# Designing a helical minibinder for shikimate kinase

The binder covered a surface of shikimate kinase, from the Bacteroidota/Chlorobiota group, made of a glycine-rich loop near the N-terminus, a long loop later in the chain and the helices around them. The binder itself had 72 residues and three helices.

Target sequence: MKRIYIIGFMGVGKSTAGKKLASRLGWEFLDTDATFEKKYKVSINTFFEKYGEKLFRKLEHDVLKSTFNLNNYVISTGGGMPCYLDAMYQINRNGISVYLDMNENAILHRLQNSKQKRPLVVYKPENELTDFIKEKLIDRIPYYSQATISVPAISFNLDELLKRIKSI

Starting binder: MEEEIERAVDRFIEGNNRFHDGEIDLDEYIEAFYQAIATLNELWERADPRQRRQIEAAAKYLERLFKRMFSF

Here is the predicted structure of the unmutated complex.
């Protein structure tokens, strides 16, 4: 097996962990979001704005598939990639998946602690941002949990991850 | 006024990109969002009705960018 896929929610440090793992293995590192942006010469945010999510998911999946011929690569994926089409099946068929797990309660606690203290006339959201992010995480956990290995994102332990990878 | 609105938006866009690239963490990203909104609110207090509509649209755009980050 010559490919390792780092998956997990946005903001958990997938690229940082992936680069460290690749360096330790003497392997190459690839970020699928960066690869997408380089290929289409557009930021993912601008792409979403101009062309929408449906096309993004299709082309994002094509980027994933382009990694299946790479050898000795650690690949970090976008947060949503595992959750669409048959991505987790394809990932697990083509490499070892590592879920970089951020505790759900810790994420929600951080969001609640960042609450704005001053009344803001310009910003009157229809729904709380905490609820939006919670729903996204809950929807995605069933996909992330299909990973071969799950390790904590907080206090990430590269030596422990390497031991688990070698035991496969 | 328009330049000030654009600077507040551009600063958040920079933070949005840095979060996407893993350069700042979730707490820093949430703070960047609310700092940008607070800046737009200060501009809104000084603005005429046309400028207020522009600032409110900018705030809505920043919210859309924030939510979209968690949809990628």

All structures were predictions, and each edit's effect on binding was judged from those models, with nothing measured. Every design was built on, and compared with, the best one so far, called the incumbent. Edited residues always belong to the binder.

## The helical face and the C-terminus

The first design combined F19→L in helix 1 with L26→P and L40→M in helix 2, and scored far below the starting binder. F19 had rested on target M10 and G11, while L26 and L40 only grazed the target. The variant could not be placed reliably, so its contacts offered no explanation, although proline tends to disrupt helices.

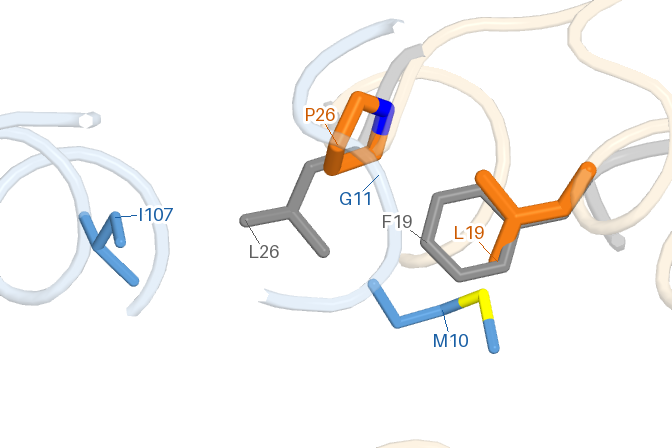
F19→L and L26→P, overlaid on the earlier pose near target M10, G11 and I107, with old side chains gray, new ones orange and target residues blue. The close-ups each come from a single predicted structure, whose polar contacts are dashed; the text follows the consensus of the predictions, so the two can differ.

F33→H in helix 2, R64→Y in helix 3 and F72→Y at the C-terminus were together predicted to be harmful. Histidine gave up most of F33's packing against target Y123 and L129, and Y64 lost the salt bridge to target E49. Y72 added a hydrogen bond to target N45, apparently too little to compensate.

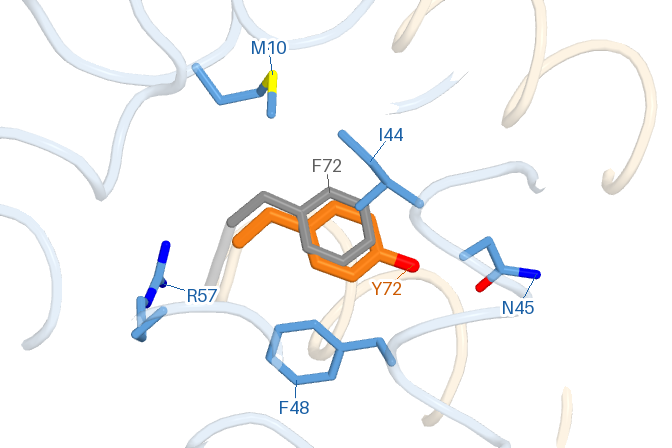
F72→Y beside target M10, I44, N45, F48 and R57.

I30→F and Y34→W in helix 2, with F72→L, were predicted to be helpful, and this design became the incumbent. F30 kept target L111 and traded S114 for R110 and I133. W34 spread over target L111, L120, Y123 and L129 and hydrogen-bonded to the L111 backbone. L72 stayed against target I44 and F48, exchanging N45 for M10. The larger rings plausibly filled a hydrophobic patch better, though no edit was tested alone.

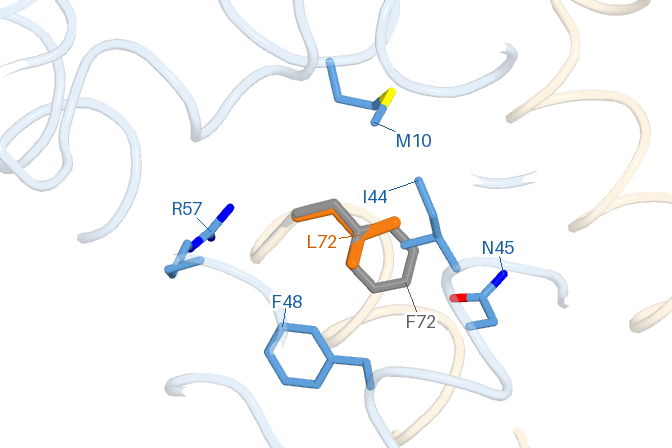
F72→L among target M10, I44, N45, F48 and R57.

The predicted effect of L26→Y and A38→L in helix 2, with F70→N in helix 3, was strongly negative. Y26 moved from target G11 and M102 to I107 and I133, and L38 met target L120 instead of Q116. N70 barely reached target F9 and M10, where phenylalanine had packed. A small amide probably suited that greasy spot poorly.

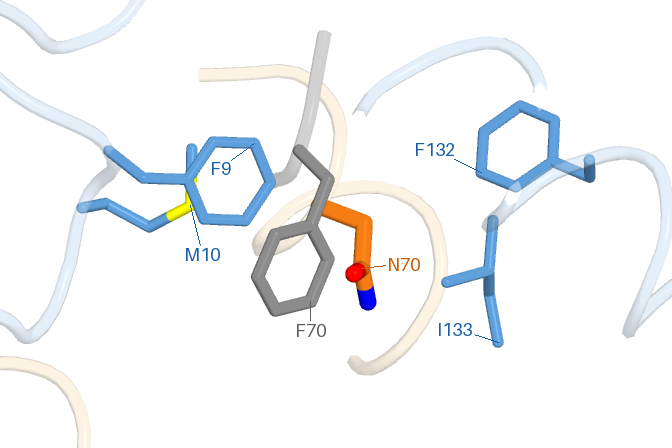
F70→N near target F9, M10, F132 and I133.

W34→Y and W44→Y in helix 2, with E63→V in helix 3, were predicted to be tolerated, without displacing the incumbent. Y34 lost the bond to the target L111 backbone but retained much of the packing, and Y44 still covered target V121 and V122. V63 gave up a hydrogen bond to target Y123 while removing a negative charge near target E128. Losses and gains may have cancelled.

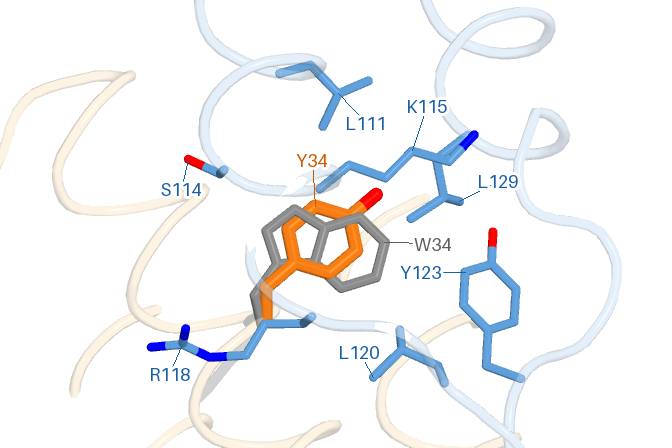
W34→Y among target L111, S114, L120, Y123 and L129.

A design with D21→Q in helix 1 and S71→Y in helix 3 scored below the incumbent. Q21 removed a like charge near target E37 but made no stable contact. Y71 preserved the backbone bonds to target R57 and R140 and leaned on F132 and K136. Elsewhere, binder K67 lost its salt bridge to target E128, so the bulky ring may have disturbed its neighbours.

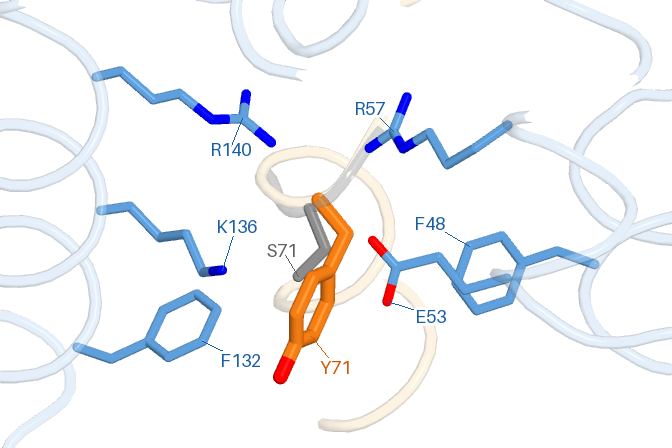
S71→Y near target R57, F132, K136 and R140.

## The turn after helix 1 and the interface rim

D21→F, with G22→D in the following loop, was predicted to be advantageous, and both edits were carried forward. F21 replaced a likely repulsion from target E37 with packing along D31, D33, A34 and E37. Where glycine had made no lasting contact, D22 hydrogen-bonded to the backbone of target K14, S15 and T16. Such glycine-rich kinase loops normally cradle phosphate, so a carboxylate was a natural chemical match.

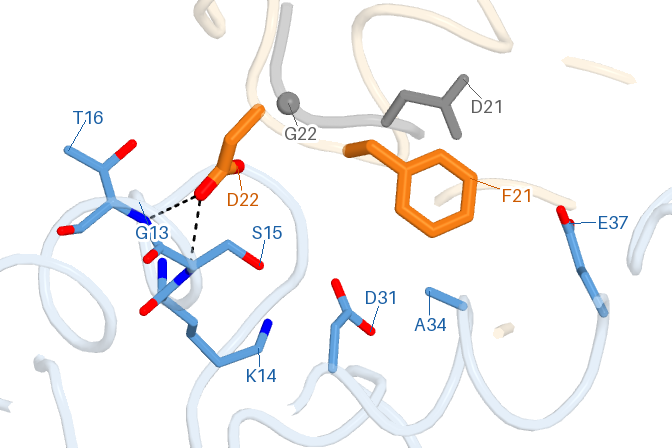
G22→D and D21→F beside target G13, K14, S15, T16, D31, A34 and E37.

Pairing D22→L with W44→F was predicted to be severely damaging. F44 covered target V121 and V122 as tryptophan had. L22 touched only target S15, and its hydrocarbon side chain could not replace the lost hydrogen bonds.

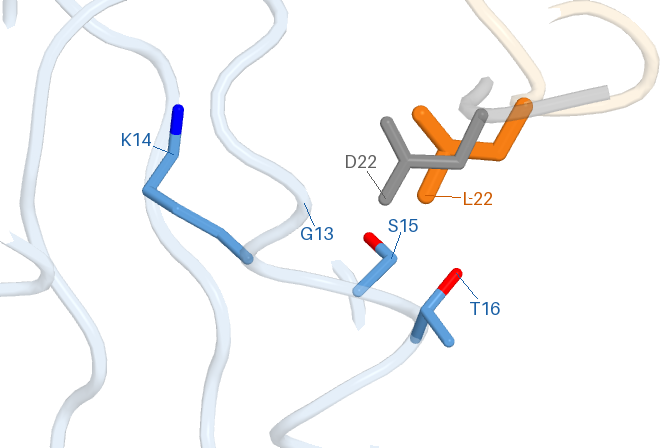
D22→L at target G13, K14, S15 and T16.

Q35→Y and W44→F in helix 2, with K67→Q in helix 3, scored level with the incumbent and were not kept. Position 35 only brushed target Q116 either way, and F44 again held the same valines. Q67 kept target F132 but lost L129 and the E128 salt bridge. Tolerance of F44 here pointed to D22→L as the likely cause of the preceding drop.

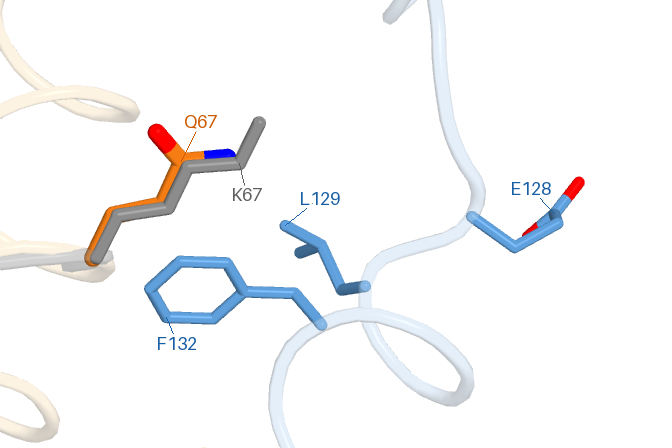
K67→Q beside target E128, L129 and F132.

## Helices 2 and 3 and their neighbours

Combining F33→P, E63→L and L72→H had a large negative predicted effect. L63 extended from target Y123 to P125 and L129, and H72 added target F56 and a hydrogen bond to target D33. P33, however, lost hold of target Y123 and L129. Proline may also have distorted helix 2, outweighing the new contacts.

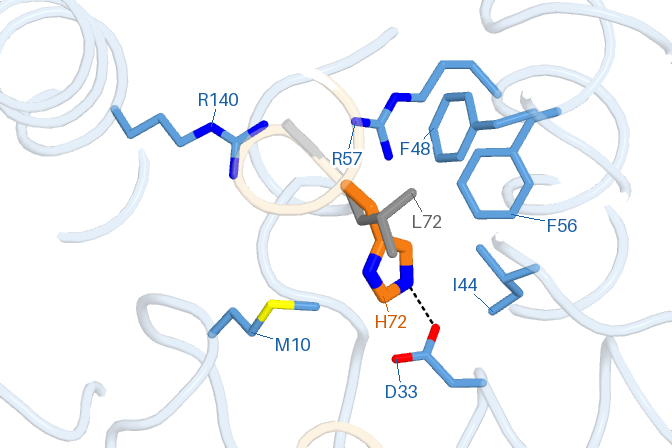
L72→H among target M10, D33, I44, F48, F56 and R57.

F19→Y in helix 1, with F33→Y and I37→R in helix 2, was predicted to be damaging. Y19 and R37 bonded to the backbones of target M10 and Y123 respectively, but each stopped packing on that residue. Y33 also lost target Y123. These positions appeared to favor nonpolar packing over added polar groups.

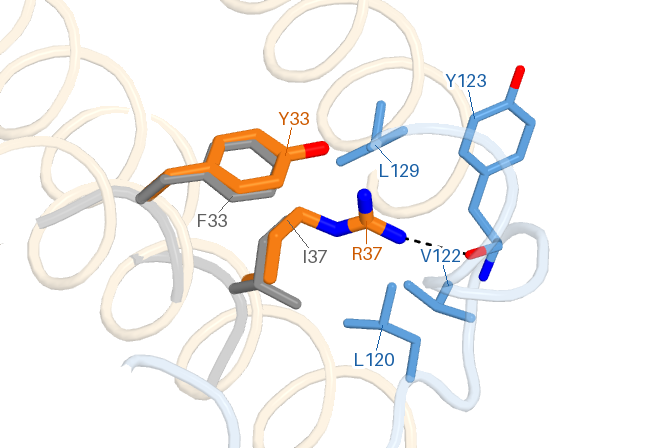
I37→R and F33→Y near target L120, V122, Y123 and L129.

N17→H in helix 1 and Q35→G in helix 2 were predicted to be harmless, and the incumbent stayed. N17 had no persistent partner, H17 merely grazed target E37, and position 35 remained marginal to target Q116. Both sites probably lay too far out to matter much.

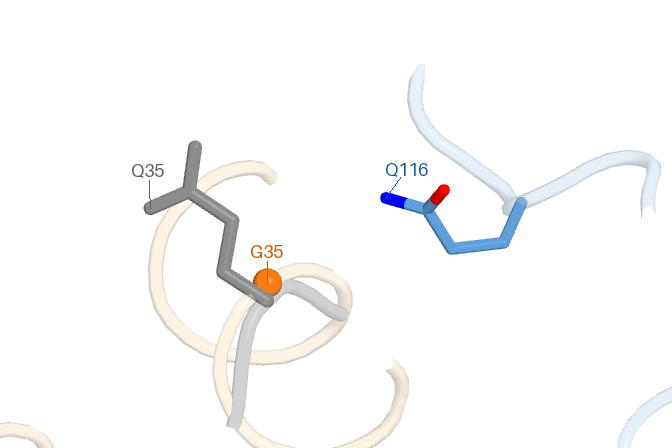
Q35→G near target Q116.

With F21→H, plus K67→E and R68→H in helix 3, the design scored below the incumbent. H21 exchanged broad packing for a hydrogen bond to target E37. E67 and H68 forfeited salt bridges to target E128 and E49. Since glutamine had been tolerated at 67, the charge reversal or the other edits were likelier causes than losing that bridge alone.

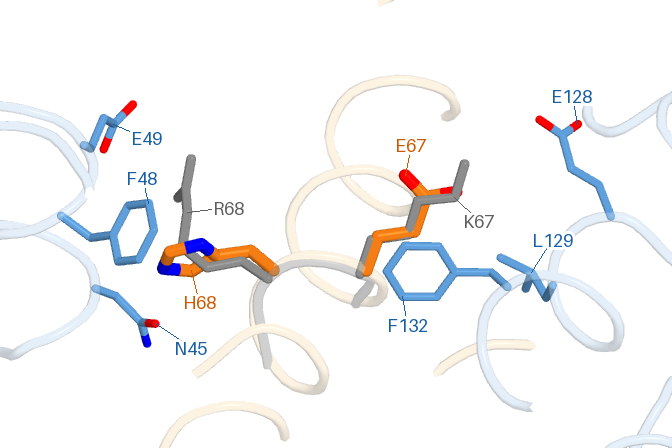
R68→H and K67→E near target N45, F48, E49, E128, L129 and F132.

I37→L in helix 2, with E63→V and F66→L in helix 3, scored above the incumbent and replaced it. L37 kept target L120 and shifted from Y123 to P125. V63 packed on both Y123 and P125, without glutamate's charge near target E128. L66 retained target L129 but released I133. Binder A59 and K60 also reached target Y123, suggesting a better collective fit, especially as V63 had earlier appeared in a neutral design.

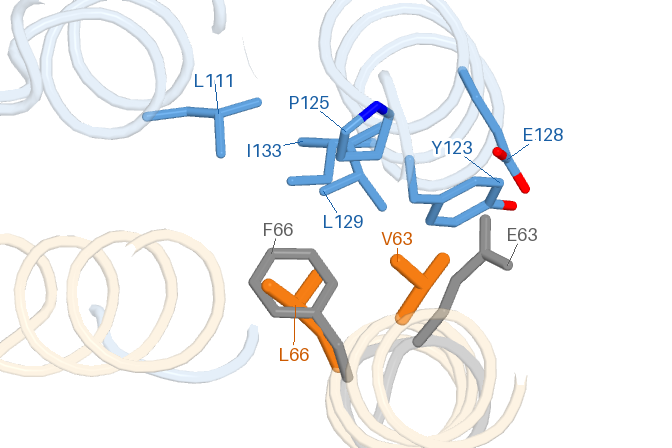
E63→V and F66→L near target Y123, P125, E128, L129 and I133.

H20→F in helix 1, with W34→L and N41→V in helix 2, was predicted to be very harmful. F20 packed more widely but lost the hydrogen bond to target D33. L34 lost target L120, P125 and the L111 backbone bond. V41 could not reproduce asparagine's bonds to the backbone of target V121 and V122. Nonpolar contact seemingly did not make up for these polar anchors.

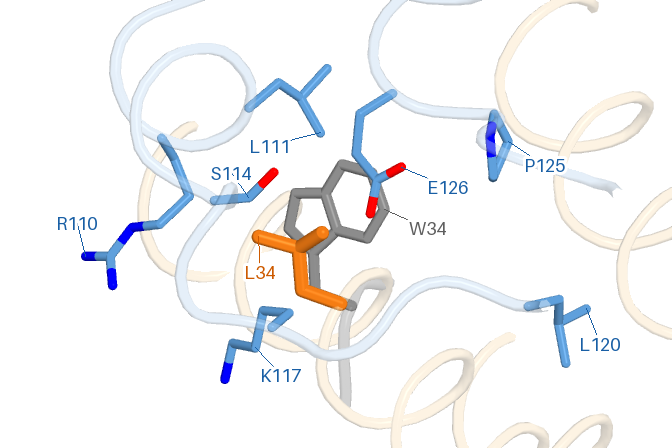
W34→L among target R110, L111, S114, L120, P125 and E126.

K67→I and F70→V in helix 3, with L72→N, scored far below the incumbent. I67 lost the target E128 salt bridge, while V70 kept target F9 and M10 and gained nearby contacts. N72 retained only its backbone bond to target G80, losing I44, F48 and R57. That vacated hydrophobic site was a plausible cause, though not an isolated one.

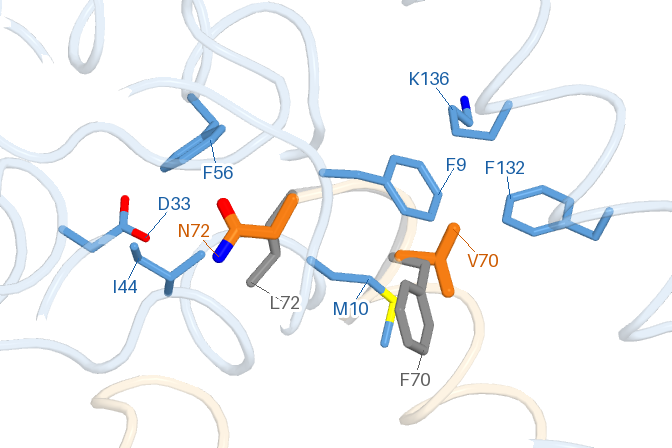
L72→N and F70→V near target F9, M10, I44, F56, F132 and K136.

## The interface as a whole

The best design carried D21→F, G22→D, I30→F, Y34→W, I37→L, E63→V, F66→L and F72→L. It scored far above the starting binder, with a confidently predicted interface.

Final binder: MEEEIERAVDRFIEGNNRFHFDEIDLDEYFEAFWQALATLNELWERADPRQRRQIEAAAKYLVRLLKRMFSL

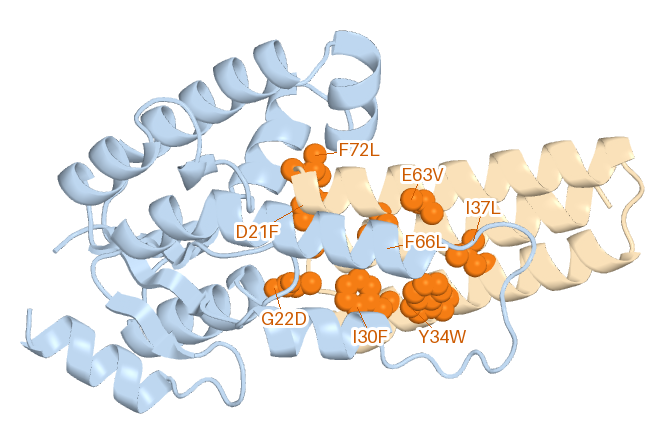
The final complex, with the target pale blue, the binder pale orange and side chains changed from the start as orange spheres.

Because edits came in groups, preferences at single positions remained inferences. The predictions favored aspartate at binder position 22, facing the backbone of target K14 to T16, with phenylalanine beside it at 21. Against the hydrophobic stretch from target L111 to I133, they favored aromatic rings at binder 30, 33 and 34 and aliphatic side chains at 37, 63 and 66. Binder F19 and F70 covered target M10, and leucine at 72 suited target I44 and F48. Binder H20, N41 and R68 supplied polar contacts worth preserving.

Binder positions 17 and 35 looked permissive, and 44 accepted each aromatic tried. The predictions argued against proline in helix 2, polar replacements at 33, 37, 70 and 72, negative charge near target E128, and trading hydrogen bonds to the target backbone for hydrophobic contact alone.